Variants of a minibinder against a staphylococcal TetR-family regulator

The starting design was a 64-residue minibinder with an N-terminal loop and two helices, set against a Staphylococcus transcriptional regulator with a Firmicutes-type TetR C-terminal domain. All structures and effects on binding described here were computed, not measured.

Target sequence: MMINIILLSEIEEILTHLYEERQKIDQQFAKEDMLNVEVFQQLFEVLEPYSETIRLLLGHNGDSSFEMKIKNEIGKRFINLGELHHVSKVREDLVKEYLYVILIKTFQYWSANKDSIDVREVASTMRDIQLKGIRKTIGL

Starting design: SRRRWEYRDIDNYEDFLEYDQEFLRDFFEDALDDGDDGIADYFYVAFLSLFGDLAIIIIVVLKS

Modelled complex:
């Protein structure tokens, strides 16, 4: 009860800040600049002040409706692209689960280690997995 | 124009997510012309967009 009240007020402050910073980022960068690792870095730096609040919402106190909304957005952006593709339902479901875990664990790893890691390494790891696959990303 | 992300007010979160999806759809159509490298770039941008929308999705859940 007390945790939910505190988190709600912090969430509204977070969203106002992120909305303003996202508008600044969008105004400063063209579409092709979104591929730049610096955009990734700026976005994560905007999230940094709110990392504990977000971690609590995603972790032990998360609920099934939050997970379902994230997976729905994943489906819209990675699976239901409006073009013909012929993948089994099993493959769609598994890819959605994998992308959800990657999203959540990448943020949680960054949040727990932000003082000791290079966010450029996080971005390049994510890009390399998608371009080369896991095996080649780790040198095998 | 460079304004692909036009954020309204915070109370209209579904419009915000729709603008992101429209941007990503346009990106995807361009990426198809570039082949596998374009698709890999699309996945990177789509993933980046989800990180940026993470707090919005949380609020949609909490206000529902």
């Amino acid at each position: 009860m007390m945790i939910n009240i505190i988190l709600l007020s912090e969430i509204e402050e977070i969203l106002t800040h992120l909305y303003e910073e996202r508008q600044k980022i969008d105004q400063q960068f063209a579409k092709e600049d979104m591929l730049n690792v610096e955009v990734f870095q700026q976005l994560f730096e905007v999230l940094e002040p709110y990392s504990e609040t977000i971690r609590l919402l995603l972790g032990h106190n998360g609920d099934s409706s939050f997970e379902m909304k994230i997976k729905n957005e994943i489906g819209k952006r990675f699976i239901n692209l409006g073009e013909l593709h012929h993948v089994s339902k099993v493959r769609e479901d598994l890819v959605k689960e994998y992308l959800y875990v990657i999203l959540i664990k990448t943020f949680q790893y960054w949040s727990a280690n932000k003082d000791s890691i290079d966010v450029r390494e996080v971005a390049s790891t994510m890009r390399d997995i998608q371009l080369k696959g896991i095996r080649k990303t780790i040198g095998l | 124009s460079r304004r692909r992300w036009e954020y309204r007010d915070i109370d209209n979160y579904e419009d915000f997510l729709e603008y992101d999806q429209e941007f990503l759809r346009d990106f995807f159509e361009d990426a198809l012309d570039d082949g596998d490298d374009g698709i890999a770039d699309y996945f990177y941008v789509a993933f980046l967009s989800l990180f940026g929308d993470l707090a919005i999705i949380i609020i949609v859940v909490l206000k529902s």

The binder's second helix made most of the interface, placing F47, L50, F51, L54 and I58 against hydrophobic side chains of the target's helices. Binder D53 formed salt bridges with target R22 and R77, and the first helix and the loop added further contacts. Each variant was built from and compared with the reference, meaning the best design up to that point.

1. L50Y and L62V replaced two second-helix leucines. L50 had lain against target I74, R77 and L103, and L62 against target L57. Following these mutations, the complex was predicted to be less stable, and the starting design remained the reference. Y50 added target F78 and a hydrogen bond to the R77 backbone, while binder Y42 lost its own bond to that backbone. V62 met target F66 instead. The tyrosine may merely have displaced existing interactions, though the shorter valine could also have contributed.

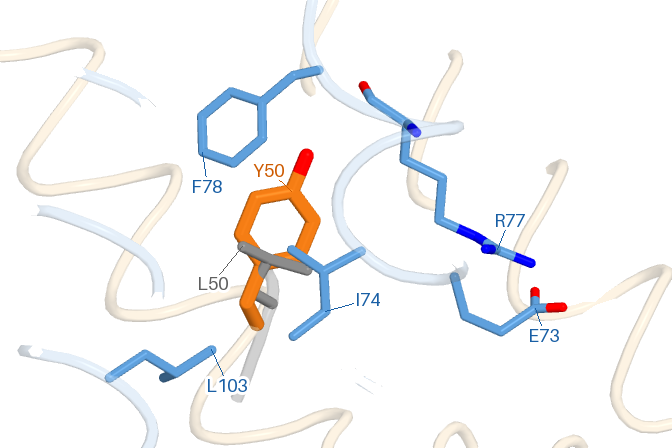
L50Y beside target I74, R77, F78 and L103, with the old side chain gray, the new one orange and target residues blue. Throughout, dashed lines are the polar contacts of just the one model drawn; some don't hold up in repeat predictions, and the text doesn't count them.

2. R4N changed a loop residue with no persistent partner, and I58L a second-helix residue touching target I54, L57 and F66. Scored against the target, the variant showed a large predicted gain in affinity and became the reference. N4 stayed unengaged, while the leucine kept all of isoleucine's partners and also reached target L58. Binder W5 gained a backbone hydrogen bond to target Q27. Leucine branches farther from the backbone and favors helices, which may have improved the fit, but neither mutation was tested alone.

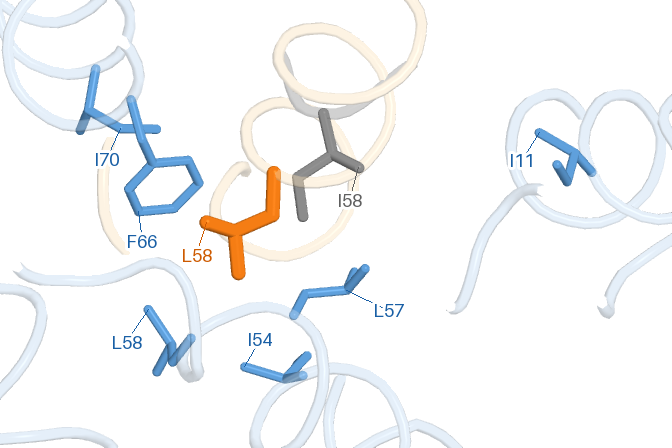
I58L among target I54, L57, L58 and F66.

3. W5G, A55F and L62Y came together. W5 had made the backbone bond to target Q27, A55 had touched target I54, and L62 target L57, H60 and F66. What they did, basically, was sharply reduce predicted binding. F55 spread over target I14, Y50, T53, I54 and L57, and Y62 reached target I3, but the loop lost its bonds to target Q27 and Q23. Glycine may have loosened the loop, or the new rings may have crowded the helix.

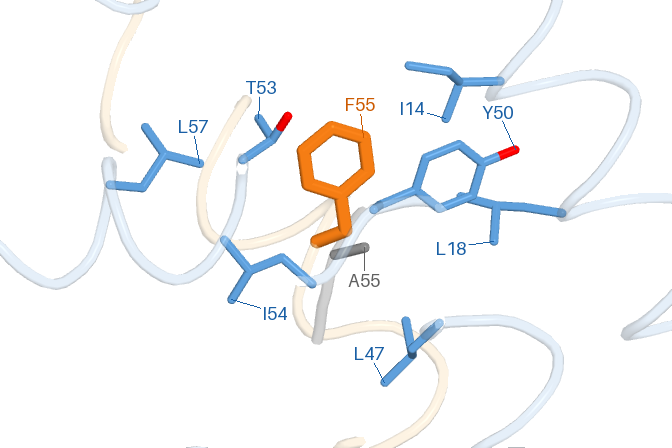
A55F with target I14, Y50, T53, I54 and L57.

4. I39N, F43I and F47D altered the early part of the second helix. I39 had no regular partner, F43 had rested on target F78, and F47 on target F40, I102 and Q130. The combination likely disfavored complex formation strongly, and no reliable bound arrangement emerged. Burying an aspartate's charge in largely hydrophobic surroundings was a plausible cause.

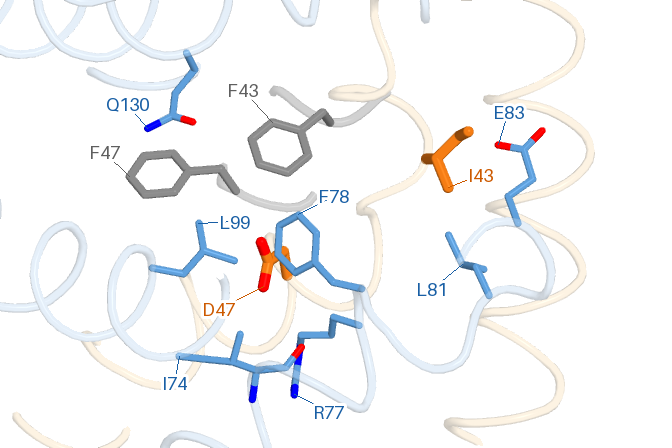
F47D and F43I overlaid on the reference pose, near target F78, L81, L99 and Q130.

5. R8Q, F27D and L58F spanned the binder. R8 had a backbone hydrogen bond to target Q23, F27 had touched target K31 and M34, and binder L58 had sat among target I54, L57, L58 and F66. For the binder in complex, this was predicted to be a strongly affinity-reducing change. Its placement was too uncertain to read contacts from. Aspartate probably gave up the ring's packing at position 27, and phenylalanine may have overfilled the site at 58.

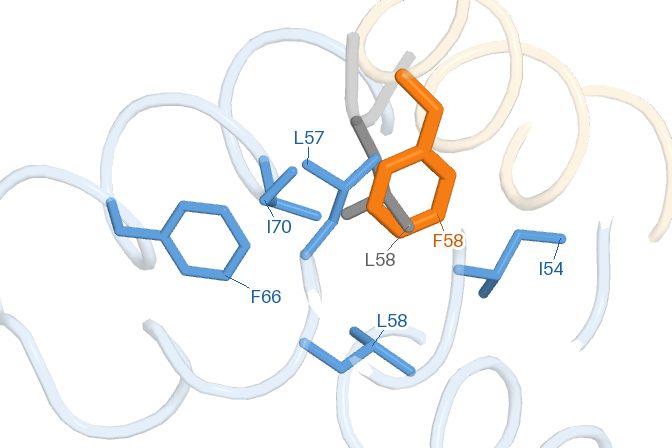
L58F overlaid on the reference pose, beside target I54, L57, L58 and F66.

6. F47Y and F51Y added hydroxyls to two central rings. F47 had contacted target F40, I102 and Q130, and F51 target F40, F44, L47, L103 and F107. The variant was expected to bind less tightly than the reference. The tyrosines hydrogen-bonded to the backbones of target L99 and L103, respectively, but the binder moved and its loop lost contacts with target Q23 and Q27. The new bonds apparently did not repay the cost of accommodating polar groups there.

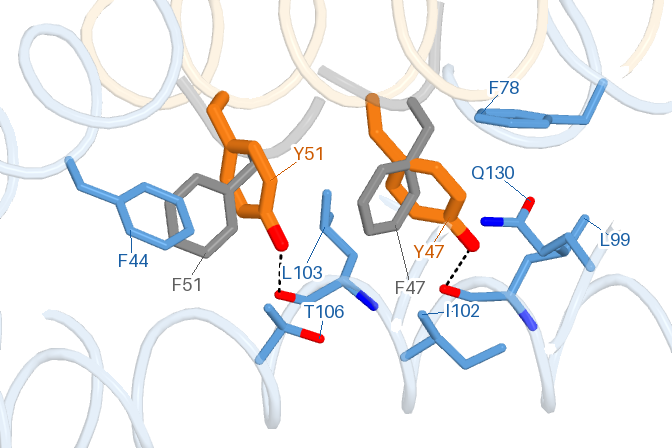
F47Y and F51Y with target F44, L99, I102 and L103.

7. F27K, F47Q and L62Y made three hydrophobic positions more polar. F27 had lain on target K31 and M34, F47 on target F40, I102 and Q130, and L62 on target L57, H60 and F66. Following these mutations, the modelled complex was much less stable. Q47 and Y62 hydrogen-bonded to target Q130 and N4, respectively, but K27 found no lasting partner and the binder shifted. Lost aromatic packing probably outweighed the polar gains.

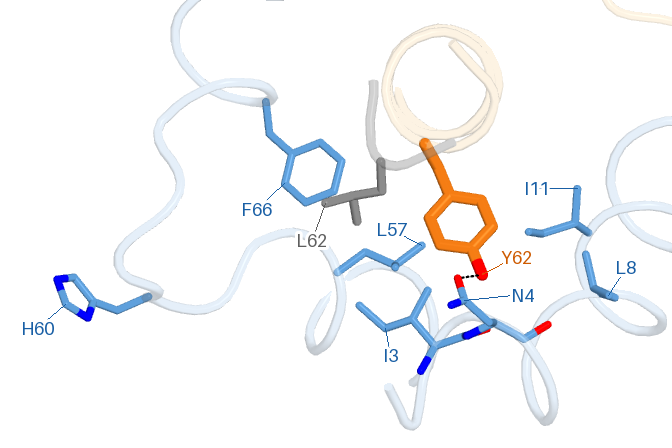
L62Y near target I3, N4, I11 and L57.

8. W5R and A55L changed the loop residue bonded to target Q27 and the alanine beside target I54. Against the target, the variant showed essentially no change in predicted affinity and was not kept. R5 preserved the backbone bond, suggesting that it did not require tryptophan. L55 added target L18 and Y50, perhaps offset by binder V60 losing target L15.

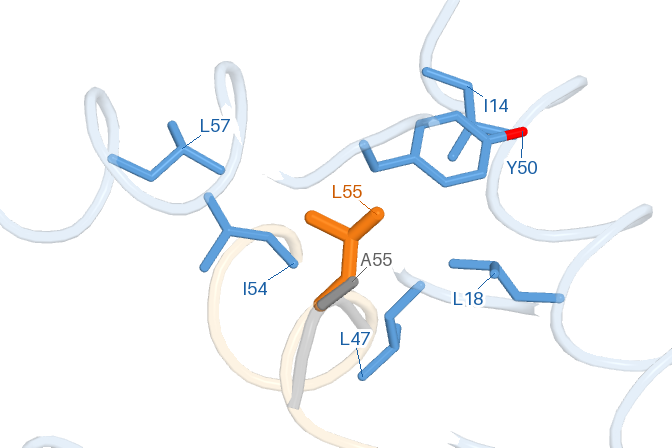
A55L beside target L18, Y50 and I54.

9. E6D and D11Y in the loop accompanied L62K. E6 had only grazed target Q23 and Q27, and D11 target T16 and Y19, whereas L62 had rested against target L57, H60 and F66. Their basic effect was to cut predicted binding severely. The binder could not be placed reliably. Lysine's charge may have suited the mostly nonpolar patch poorly, although the loop mutations could not be excluded.

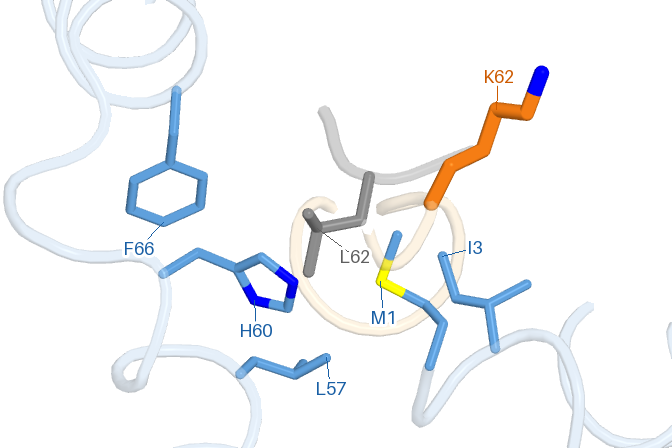
L62K overlaid on the reference pose, near target L57, H60 and F66.

10. F43I, L62F and S64M were combined. F43 had touched target F78, L62 target L57, H60 and F66, and the terminal S64 had brushed target K69. Together they likely left complex formation about unaffected, and the reference stood. I43 moved to target L81, F62 met target I3, L57 and H60, and M64 had no consistent partner. Positions 43 and 62 thus seemed to accept some hydrophobic exchanges, making F43I a less likely culprit in variant 4.

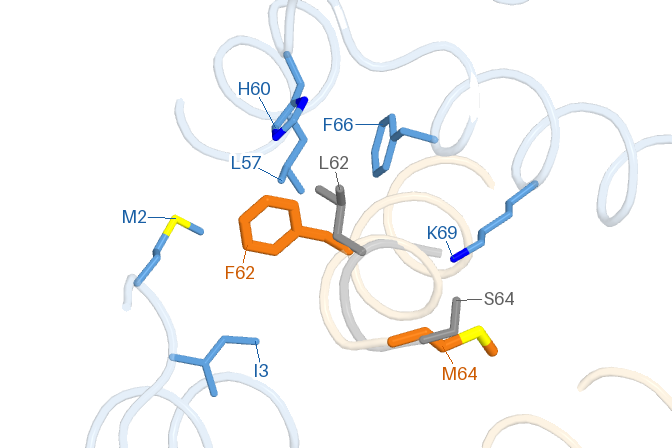
L62F and S64M with target I3, L57, H60 and K69.

11. S1K, D30P and D53L changed the free N-terminus and two helical aspartates. D30 had formed a salt bridge with target K31, and D53 with target R22 and R77. For the bound minibinder, the computed change was strongly affinity-reducing. No dependable complex was obtained. Removing both carboxylates probably deprived the target's basic residues of partners, and proline may also have disrupted the first helix.

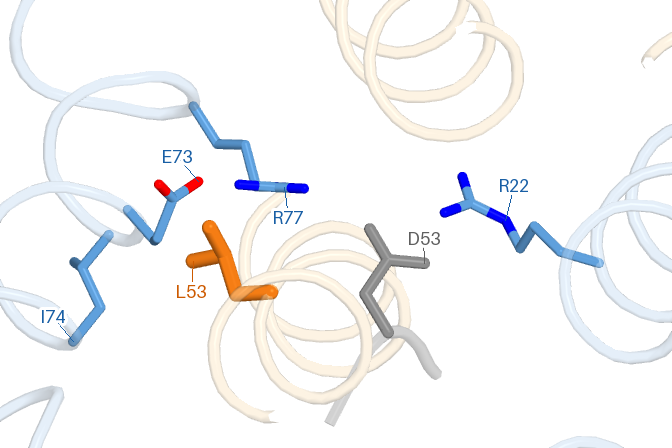
D53L overlaid on the reference pose, beside target R22, E73 and R77.

12. R3L, F16S and A55V affected the loop and both helices. R3 had sat against the similarly charged target K31, F16 against target Y19 and R22, and A55 against target I54. The variant was predicted to bind far less tightly than the reference. The binder moved, with L3 on target Y19, V55 on target L18, and S16 only skimming target Y19. Losing the F16 ring and the loop's backbone bonds plausibly outweighed any relief of charge repulsion.

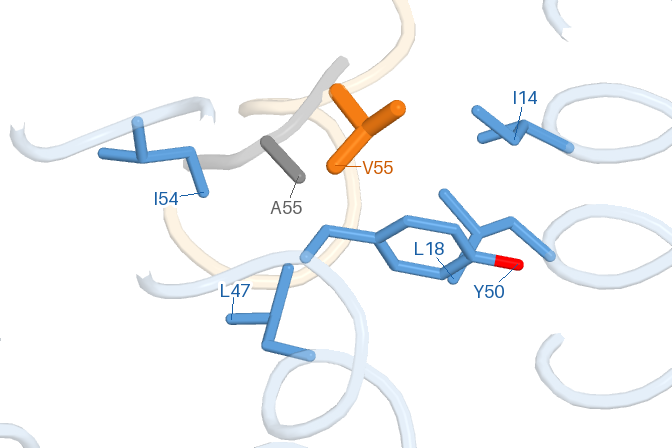
A55V among target L18, L47, Y50 and I54.

13. R8Q and F28K replaced the loop residue bonded to target Q23 and a first-helix ring in light contact with target L81 and E83. With these mutations, the predicted complex was much less stable. K28 lay against target L81, but Q8 disengaged, the binder shifted, and other loop contacts with target Y19, Q23 and Q27 disappeared. R8Q had also featured in variant 5, so the arginine may have helped position the loop, though it was never changed alone.

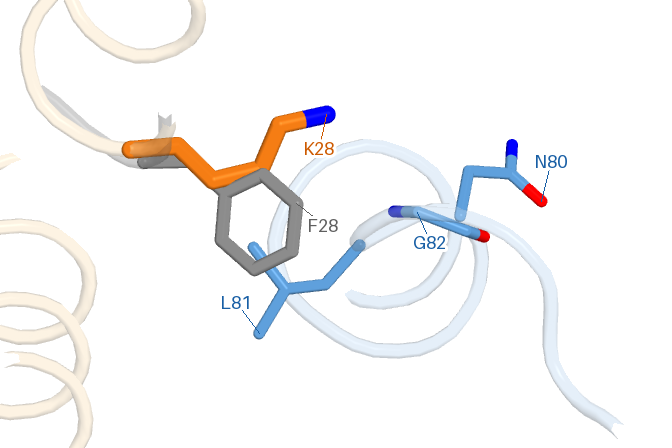
F28K near target N80, L81 and G82, with the reference binder overlaid on the variant's pose.

14. A55I and I56W enlarged neighbors in the second helix. A55 had touched target I54, and I56 target L15, L18 and Y19. Scored against the target, the variant gave a large loss in predicted affinity. I55 now met target L18, R22, V46 and L47, while W56 met target Y19 and R22. Binder Y13 lost its backbone bond to target Y19, and binder V60 left target L15. The combined bulk may have kept the helix from seating closely.

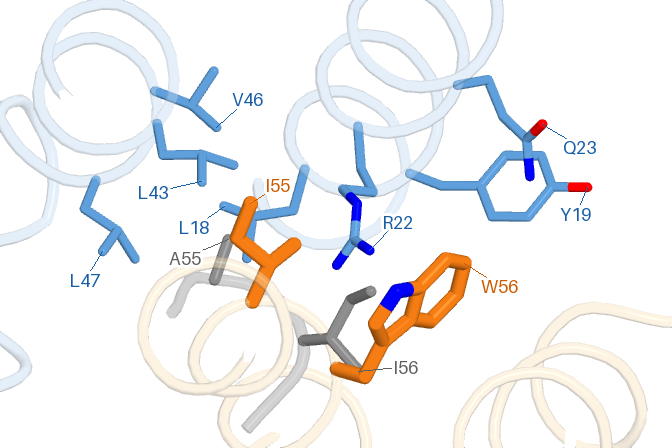
A55I and I56W near target L18, Y19, R22 and L47, with the reference binder overlaid on the variant's pose.

15. R2Y changed an unengaged loop residue, and D53W the aspartate bridging target R22 and R77. The pair was predicted to disfavor complex formation heavily. As in variant 11, the binder had no well-defined placement. Both variants lacked D53, which suggested that the two target arginines needed a compact, negatively charged partner.

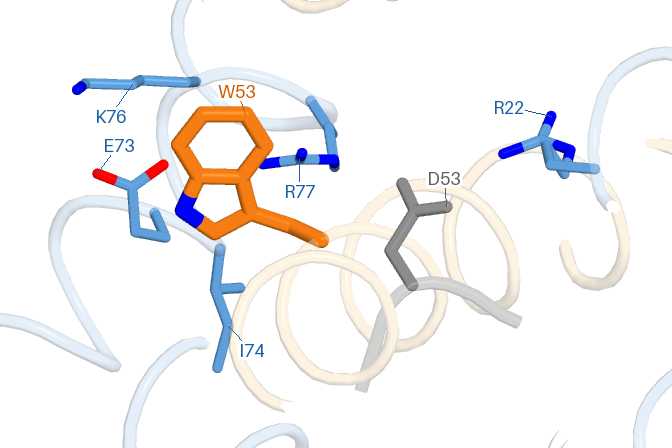
D53W overlaid on the reference pose, beside target R22, K76 and R77.

16. I39N was paired with L58M. I39 had made no lasting contact, while binder L58 had nestled among target I54, L57, L58 and F66. For the binder in complex, this was modelled as a strongly affinity-reducing change. No trustworthy contacts were available to explain it. Flexible methionine may have filled the site less well, or asparagine, also present in variant 4, may have weakened the helix.

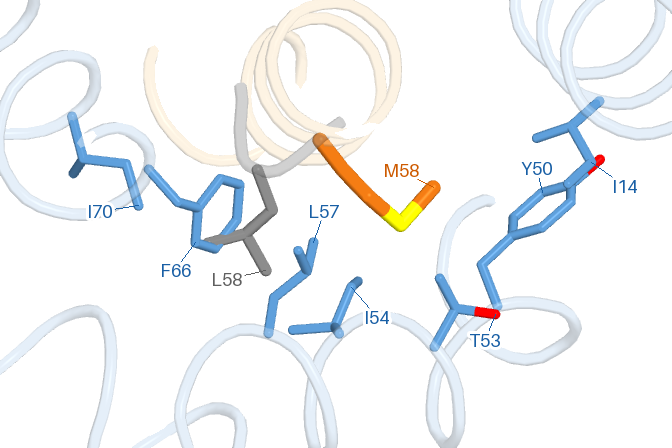
L58M with target I54, L57, F66 and I70.

17. D41S, A46L and G52F all lay in the second helix. D41 had touched target L35, A46 target F78, and G52 had scarcely reached target L43 and L47. The variant was expected to bind more tightly than the reference and replaced it. S41 retained its contact, L46 added target R77, and F52 lay against target L18, R22, L43, V46 and L47. Elsewhere, binder L17 and Q21 gained target R77 and I79, while binder F43 left target F78. Filling the space beside the glycine probably helped, but the three contributions were not separated.

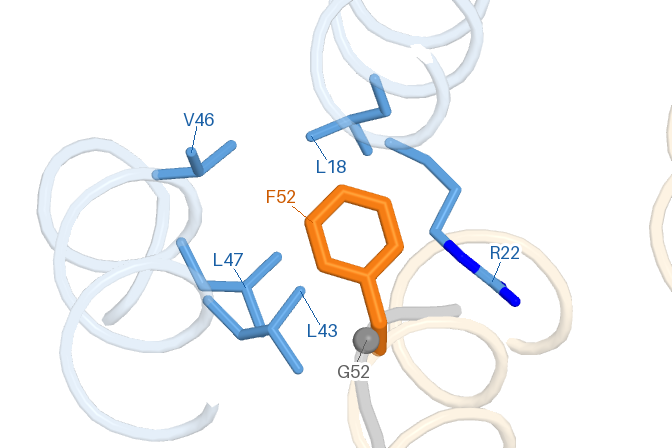
G52F among target L18, R22, L43, V46 and L47.

The best design overall was variant 17, which carried R4N, D41S, A46L, G52F and I58L and was predicted to bind far better than the start.

Its sequence: SRRNWEYRDIDNYEDFLEYDQEFLRDFFEDALDDGDDGIASYFYVLFLSLFFDLAIILIVVLKS

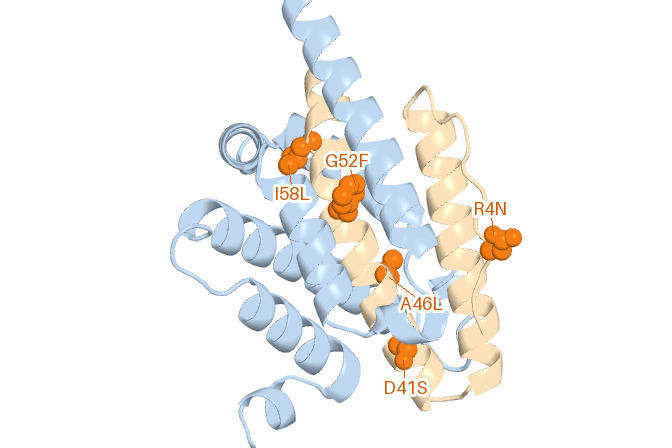
The whole final complex, with the target pale blue, the binder pale orange and side chains that differ from the start as orange spheres.

Against this target, the predictions favored a long hydrophobic helix with one acidic anchor. Binder positions 47 and 51 did best as phenylalanines near target F40 and L103, supported by leucines at 50 and 54, while D53 paired with target R22 and R77. The improved designs had leucine at binder position 58 and then added leucine at 46 and phenylalanine at 52. In the binder's first helix, F16 and F27 supplied aromatic packing and D20 and D30 met basic target residues. The loop held target Q23 and Q27 through backbone hydrogen bonds.

Binder positions 43, 55 and 62 tolerated isoleucine, leucine and phenylalanine, respectively, without predicted gain. The predictions disfavored variants that removed D53, put polar groups at binder positions 16, 27, 47, 51 or 62, placed phenylalanine or methionine at 58, enlarged 55 and 56 together, or carried R8Q or I39N. Because every variant combined mutations, these preferences for individual positions remained inferences.